The target was a phage gp6-like head-tail connector protein from an uncultured archaeon.

Target sequence: MATIFNTPQDVERAIAVIEWSRQYMEMNQAHISKIEYVQASLLLLRRAAGTTADLPEDRAQLVASTLKNCIKFHDLNSAEPIDPAWVSSLPALQGVRADWF

Starting nanobody, numbered sequentially along the chain: QVQLQESGGGLVAAGGSLRLSCAASGNLKGVVFVGWYRQAPGKERELVASINRRDITNYADSVKGRFTISRDNAKNTVYLAMASLKPEDTAVYYCAALDLPSVRAPASERKPYLYWGQGTQVTVSS

Predicted structure:
């Protein structure tokens, strides 16, 4: 089991960031090959709402990869950047590759 | 809250060129991209090209190298320059704008909205 998030609020914030990317991809019809990973990560995080989302290692890797790529995607496409202090507070994201976009 | 008006469609011979315009008005603050979509008779509407607030573009494979999307922020207008037109490009072309609310907004207020223009006909004769 692995933990990416410090608080349940981090899980809710991650859901919002990943859902933003899902909505953009769905409407733009871009990056559709990533939609399955995005949907799977949302399912895992929504089931873990109200917790810090302790996940098996492979699922934790999927969620961390999805989140880091969605943070990058959001910052490329939105005028409102994701708070860098929040991203830095999640050390499990440090070594994660953000190369989907 | 967002109004879109397309112009520039018409009849053109194969191999020819057209430039479509999409003039936007209203509250554009939440708009994250503007795209051109097209719908041929009996087919589903498909994305042709899009441009986001950072001028990052995306194109359908069928139009890459022939179509160019661009934006004039001073006029709130997005253009689709179409070159080397083929009969299969015949369709109604729609401009659309995606309003995607802030990730900081409450979940009940994060519903996306896609605004559409009325469409402009492009007909490419063989």
């Amino acid at each position: 089991m692995a933990t990416i998030f410090n608080t349940p609020q981090d899980v809710e914030r991650a859901i919002a960031v990943i859902e933003w990317s899902r909505q953009y991809m769905e409407m733009n019809q871009a990056h559709i090959s990533k939609i399955e990973y995005v949907q799977a990560s949302l399912l895992l995080l929504r089931r873990a709402a109200g917790t810090t989302a302790d996940l098996p290692e492979d699922r934790a890797q999927l969620v961390a990869s999805t989140l880091k790529n969605c943070i990058k995607f959001h910052d490329l496409n939105s005028a409102e950047p994701i708070d860098p202090a929040w991203v830095s507070s999640l050390p499990a994201l440090q070594g994660v590759r953000a190369d989907w976009f | 809250q967002v109004q879109l008006q397309e112009s520039g469609g018409g009849l053109v011979a194969a191999g020819g060129s057209l430039r479509l315009s999409c003039a936007a008005s209203g509250n554009l603050k939440g708009v994250v991209f503007v795209g051109w979509y097209r719908q041929a008779p009996g087919k589903e509407r498909e994305l042709v090209a899009s441009i986001n607030r950072r001028d990052i573009t995306n194109y359908a494979d069928s139009v890459k190298g022939r179509f160019t999307i661009s934006r004039d922020n001073a006029k709130n207008t997005v253009y689709l320059a179409m070159a080397s037109l083929k009969p299969e490009d015949t369709a109604v072309y729609y401009c659309a704008a995606l309003d995607l609310p802030s990730v900081r907004a409450p979940a009940s207020e994060r519903k996306p909205y896609l605004y559409w223009g009325q469409g402009t006909q492009v007909t490419v004769s063989s």

All structures and effects on binding described here were computed, and none was tested experimentally.

## Candidate 1: positions 33, 110 and 112

The binder's Phe33 was changed to Met, Arg110 to Asn and Pro112 to Ala, and predicted binding was weaker. Phe33 in CDR1 and Pro112 in CDR3 had both rested against the target's Met27, which neither replacement reached. Position 110 also lost the target's Ala16. Uncovering the hydrophobic methionine probably contributed, and the starting design remained the baseline.

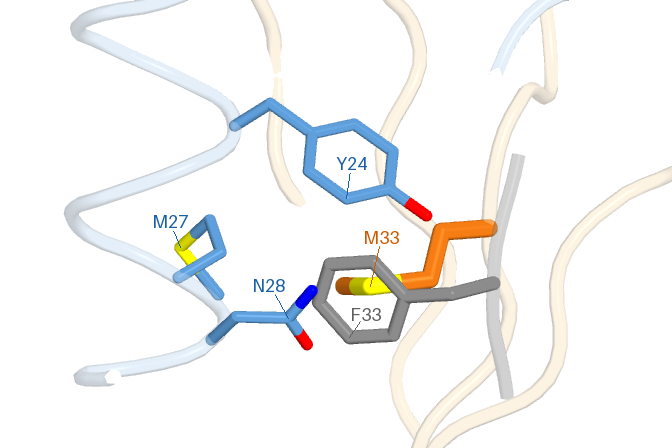
Phe33 to Met beside Tyr24, Met27 and Asn28, with the old side chain gray, the new one orange and target residues blue. Here and below, any dashes link polar atoms that lie close in one sampled model; the description keeps to bonds found in a majority of the models.

## Candidate 2: positions 56, 102 and 114

Computed binding went down with Ile56 to Asp, Ser102 to Thr and Leu114 to Phe. Ile56 in CDR2 had covered the target's Leu76, a nonpolar partner ill suited to aspartate, and that contact disappeared. Thr102 touched the target's Glu80 without the serine's hydrogen bond. New packing between Phe114 and the target's Met27 apparently did not compensate.

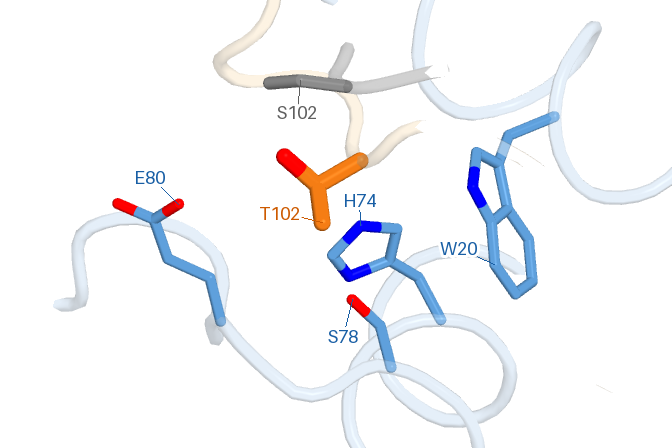
Ser102 to Thr, with target residues Trp20, His74, Ser78 and Glu80.

## Candidate 3: positions 53 and 100

Arg53 to His and Leu100 to Ala were predicted to impair binding severely. The complex could no longer be modeled reliably. Arg53 had only grazed the target's Ala79, whereas Leu100 in CDR3 had lain against Trp20, Gln23 and Tyr24 on a target helix. Removing most of that leucine was the likelier cause, though it was not tested alone.

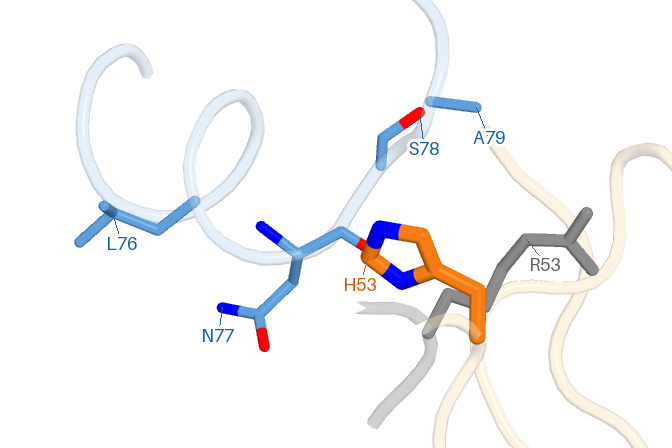
Arg53 to His near the target's Leu76, Asn77, Ser78 and Ala79.

## Candidate 4: positions 98 and 103

With Leu98 to Phe and Val103 to Pro, both in CDR3, predicted binding was stronger. Phe98 kept the target's Met27 and traded Tyr24 for Gln23. Pro103 retained the valine's contacts with the target's Ala16 and Trp20 and added Val17 and His74. Its compact ring may have fitted this largely nonpolar patch while stiffening the loop. Although binder Ser102 lost its hydrogen bond to Glu80, this candidate became the baseline.

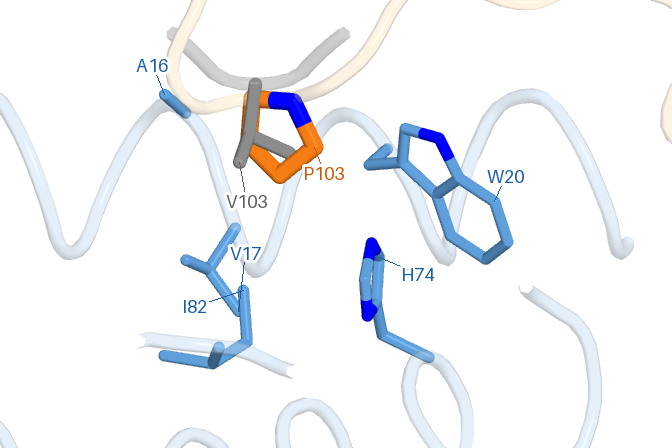
Val103 to Pro among the target's Ala16, Val17, Trp20, His74 and Ile82.

## Candidate 5: positions 52 and 58

Changing Asn52 to Trp and Asn58 to Thr in CDR2 made the nanobody much less likely to bind, by the model. The tryptophan spread across the target's Tyr24, Asn28, Ala30, His31, Phe73 and Asn77, but lost the hydrogen bond to Asn77. Thr58 gave up hydrogen bonds to Asn28. The binder's framework also lost contacts, Tyr37 with Met27 and Leu47 with Asn28, suggesting that the bulky ring had displaced its neighbors.

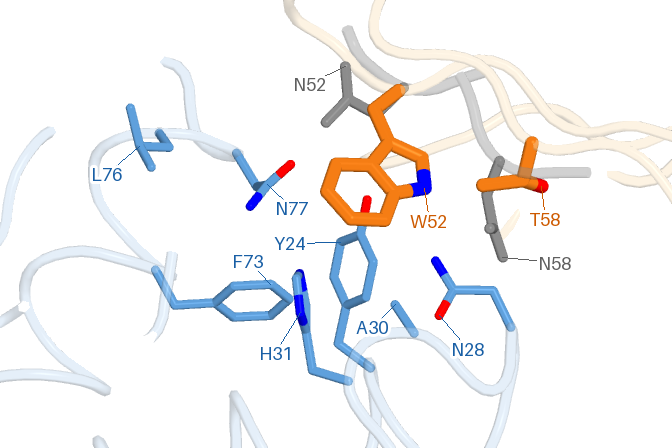
Asn52 to Trp and Asn58 to Thr, with target residues including Tyr24, Asn28, Phe73 and Asn77.

## Candidate 6: positions 29, 30 and 58

Lys29 to Phe, Gly30 to His and Asn58 to Ser were together predicted to improve binding. Phe29 gave CDR1 a new foothold on Ala79 in a target loop, while His30, like the glycine, made no lasting contact. Binder Arg53 settled against Asn77 and Ser78. Ser58 gave up the hydrogen bonds to the target's Asn28, so these appeared dispensable. All three edits entered the baseline.

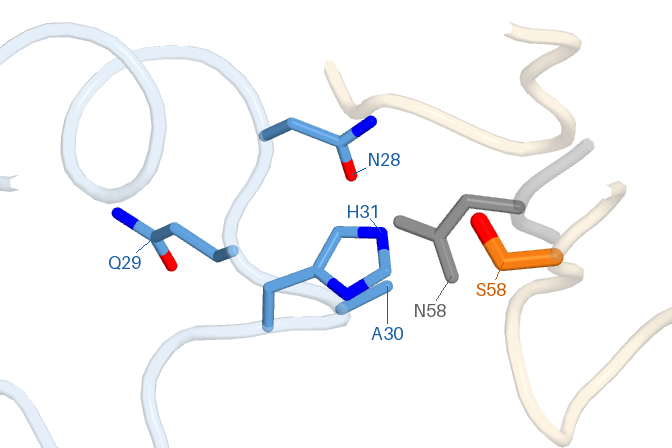
Asn58 to Ser beside the target's Asn28, Gln29, Ala30 and His31.

## Candidate 7: positions 33 and 103

Computed binding fell sharply after Phe33 to Met and Pro103 to Asn. Met33 kept only the target's Asn28, losing Tyr24 and Met27. Polar Asn103 kept only Ala16, abandoning Val17, Trp20 and His74. Two separate areas of packing had thinned at once, and either could have driven the decline.

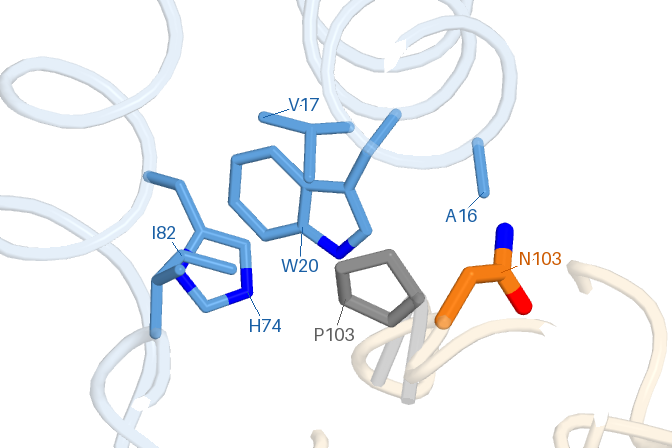
Pro103 to Asn, with the target's Ala16, Val17, Trp20, His74 and Ile82.

## Candidate 8: positions 102 and 104

The edits Ser102 to Tyr and Arg104 to Asn left predicted binding far weaker. Tyr102 packed against the target's His74 and Glu80, where serine had made little contact. Arg104, initially in a salt bridge with Glu80, lay near the target's Arg13 in this baseline, so Asn104 removed a likely repulsion. Both changes looked helpful, and the contacts did not explain the result.

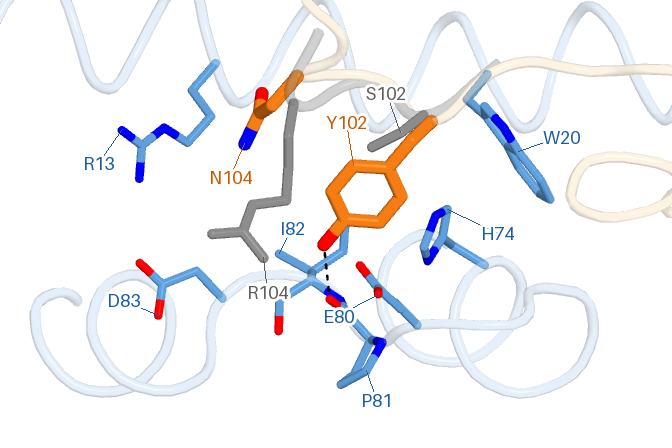
Ser102 to Tyr and Arg104 to Asn, with target residues including Arg13, Trp20, His74 and Glu80.

## Candidate 9: positions 50 and 112

When Ser50 was changed to Leu and Pro112 to Leu, the model rated binding much less likely. No dependable binding arrangement emerged. Ser50 in CDR2 had hydrogen-bonded to the target's Asn28, and Pro112 had touched Gln23. Leucine could not supply the serine's bond and may have crowded the site, although an altered CDR3 shape was also possible.

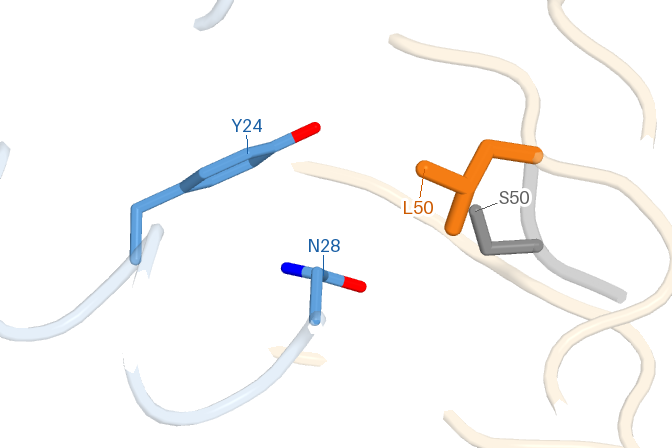
Ser50 to Leu next to the target's Tyr24 and Asn28.

## Candidate 10: positions 98 and 100

Reverting Phe98 to Leu while changing Leu100 to Ile lowered computed binding. Both positions lost the target's Gln23, and position 100 also lost a backbone hydrogen bond to Trp20. Nearby, binder Phe33 slipped off Met27 and Ser50 stopped bonding to Asn28. Since both replacements were hydrophobic, shape seemed to matter along this helix: isoleucine branches closer to the backbone than leucine does.

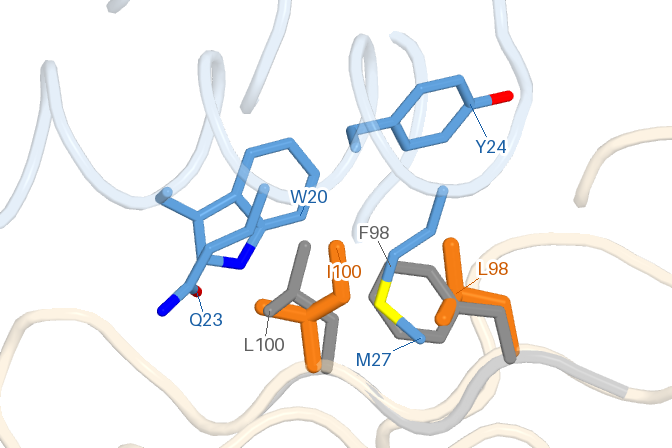
Leu100 to Ile and Phe98 to Leu against the target's Trp20, Gln23, Tyr24 and Met27.

## Candidate 11: positions 54 and 104

Computed binding went up with Arg54 to Tyr and Arg104 to Ser. Arg54 in CDR2 had touched the target's Leu76 and hydrogen-bonded to the backbone of Asp75. Tyr54 lay along Leu76, Asn77 and Ser78, bonding to the backbone of Ser78 instead. Ser104 made no persistent contact but removed the positive charge near the target's Arg13. Broader packing and reduced repulsion could both have helped, and the pair joined the baseline.

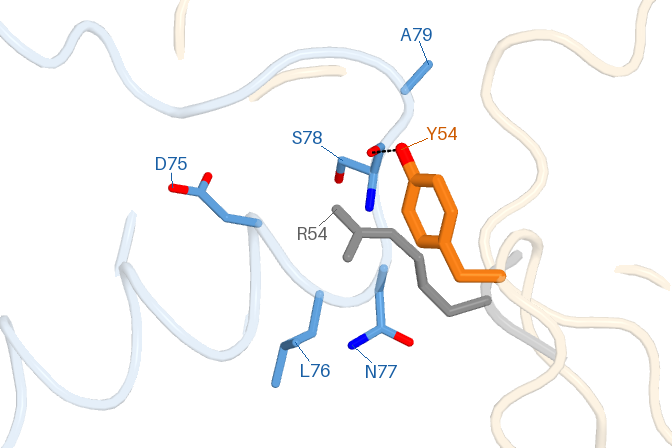
Arg54 to Tyr along the target's Asp75, Leu76, Asn77, Ser78 and Ala79.

## Candidate 12: positions 29 and 33

Phe29 to Tyr and Phe33 to Thr were predicted to impair binding greatly. Each added a hydrogen bond, Tyr29 to the target's Glu80 and Thr33 to Asn28. However, the short threonine did not reach Met27, and binder Ser50 lost its own bond to Asn28. Because Tyr29 preserved its packing, the loss of the ring at position 33 was the more plausible cause.

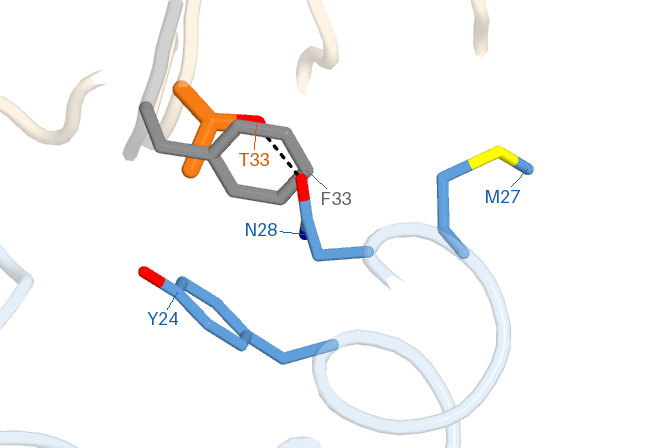
Phe33 to Thr facing the target's Tyr24, Met27 and Asn28.

## Candidate 13: positions 54 and 103

A candidate carrying Tyr54 to His and Pro103 to Thr was less likely to bind, by the model. His54 preserved the hydrogen bond to the backbone of the target's Ser78 but lost the tyrosine's packing. Thr103 held Ala16, Val17 and Trp20 while missing His74 and Ile82, both of which proline reached in this baseline. The hydrogen bond apparently could not make up for the reduced coverage.

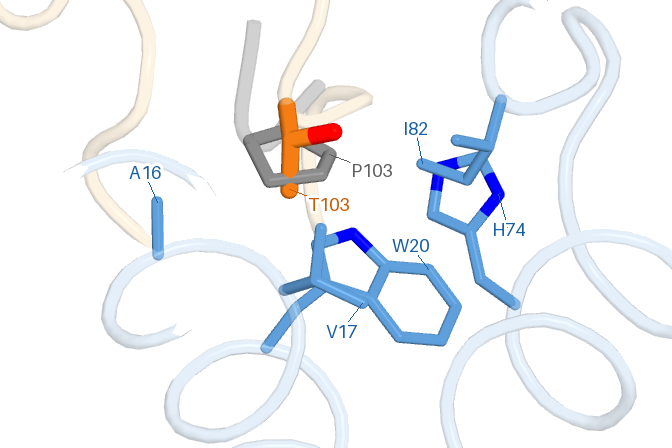
Pro103 to Thr, with the target's Ala16, Val17, Trp20, His74 and Ile82.

## Candidate 14: positions 54, 98 and 113

Predicted binding weakened with Tyr54 to Arg, Phe98 to Leu and Tyr113 to Lys. Arg54 returned to the target's Asp75 and Leu76, leaving Asn77 and Ser78. Leu98 touched only Met27, where phenylalanine had also covered Gln23 and Tyr24. Neither residue at position 113 engaged the target steadily, which pointed toward the two reversions.

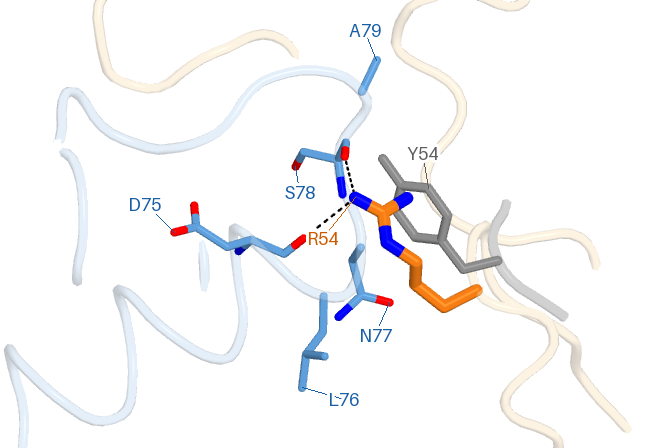
Tyr54 to Arg beside the target's Asp75 through Ala79.

## Candidate 15: positions 33, 53 and 110

Phe33 to Tyr, Arg53 to Lys and Arg110 to Glu brought a steep drop in computed binding. The binder could not be placed with confidence. Phe33 had packed against the target's Tyr24, Met27 and Asn28, and Arg53 against Asn77, Ser78 and Ala79, while Arg110 had only brushed Ala16. An added hydroxyl at position 33 may have been hard to bury, but the edits could not be separated.

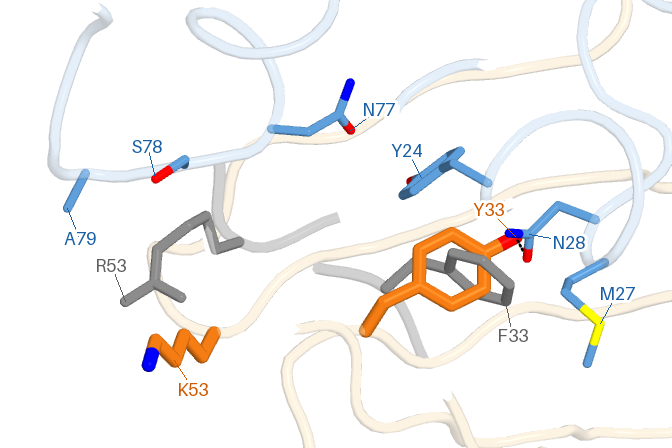
Phe33 to Tyr and Arg53 to Lys, with the target's Tyr24, Met27, Asn28, Asn77, Ser78 and Ala79.

## Candidate 16: positions 54 and 102

Tyr54 to Arg combined with Ser102 to Thr gave weaker predicted binding. Arg54 bonded to the backbone of the target's Asp75 and Leu76 but again left Asn77 and Ser78, and binder Asn52 lost its bond to the backbone of Leu76. Position 102 stayed marginal with either side chain, so losing the tyrosine was the likelier explanation.

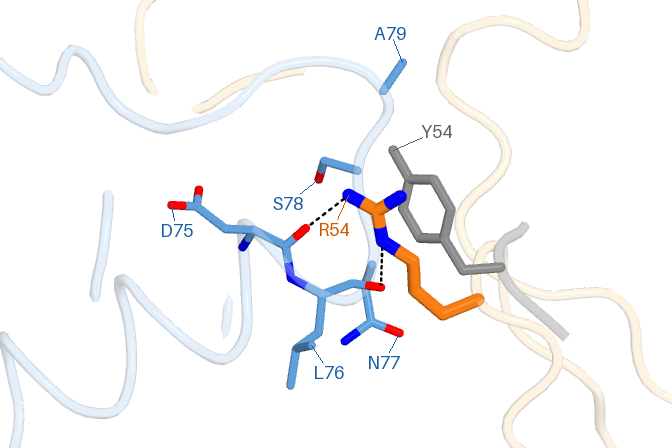
Tyr54 to Arg, with the target's Asp75, Leu76, Asn77, Ser78 and Ala79.

## What the predictions favored

Candidate 11 was the best overall, with a confidently modeled interface and far stronger predicted binding than the start. It carried Lys29 to Phe, Gly30 to His, Arg54 to Tyr, Asn58 to Ser, Leu98 to Phe, Val103 to Pro and Arg104 to Ser.

Final sequence: QVQLQESGGGLVAAGGSLRLSCAASGNLFHVVFVGWYRQAPGKERELVASINRYDITSYADSVKGRFTISRDNAKNTVYLAMASLKPEDTAVYYCAAFDLPSPSAPASERKPYLYWGQGTQVTVSS

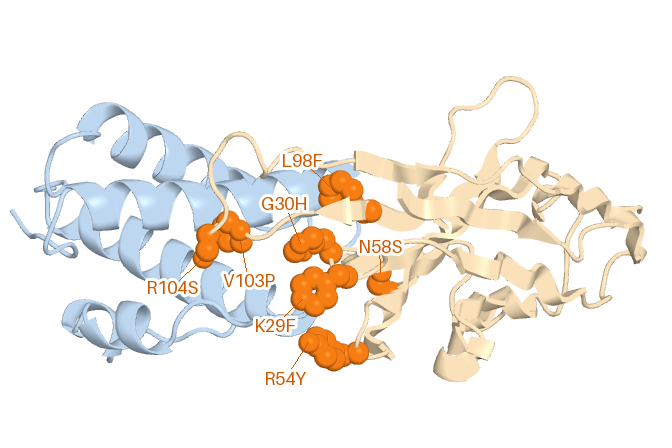
The final complex, with the target pale blue, the binder pale orange and side chains that differ from the start as orange spheres.

Although no edit was tested alone, the predictions favored closely fitted nonpolar side chains over the target's Trp20, Gln23, Tyr24 and Met27, supplied by the binder's Val32, Phe33, Phe98 and Leu100. They favored a compact proline at binder position 103, between the target's Ala16, Val17, Trp20, His74 and Ile82. Along the target's Leu76 to Glu80, they favored the broad side chains of Phe29, Arg53 and Tyr54. Small polar residues suited binder positions 50 and 52, hydrogen-bonding to the target's Asn28 and Asn77, while Tyr37 and Pro101 contributed bonds involving backbone atoms.

The predictions argued against uncovering the target's Met27, adding bulk at binder positions 50 or 52, shrinking position 100, making position 103 polar and, more tentatively, placing positive charge near the target's Arg13. Extra contacts or hydrogen bonds were not enough when established interactions were lost in exchange.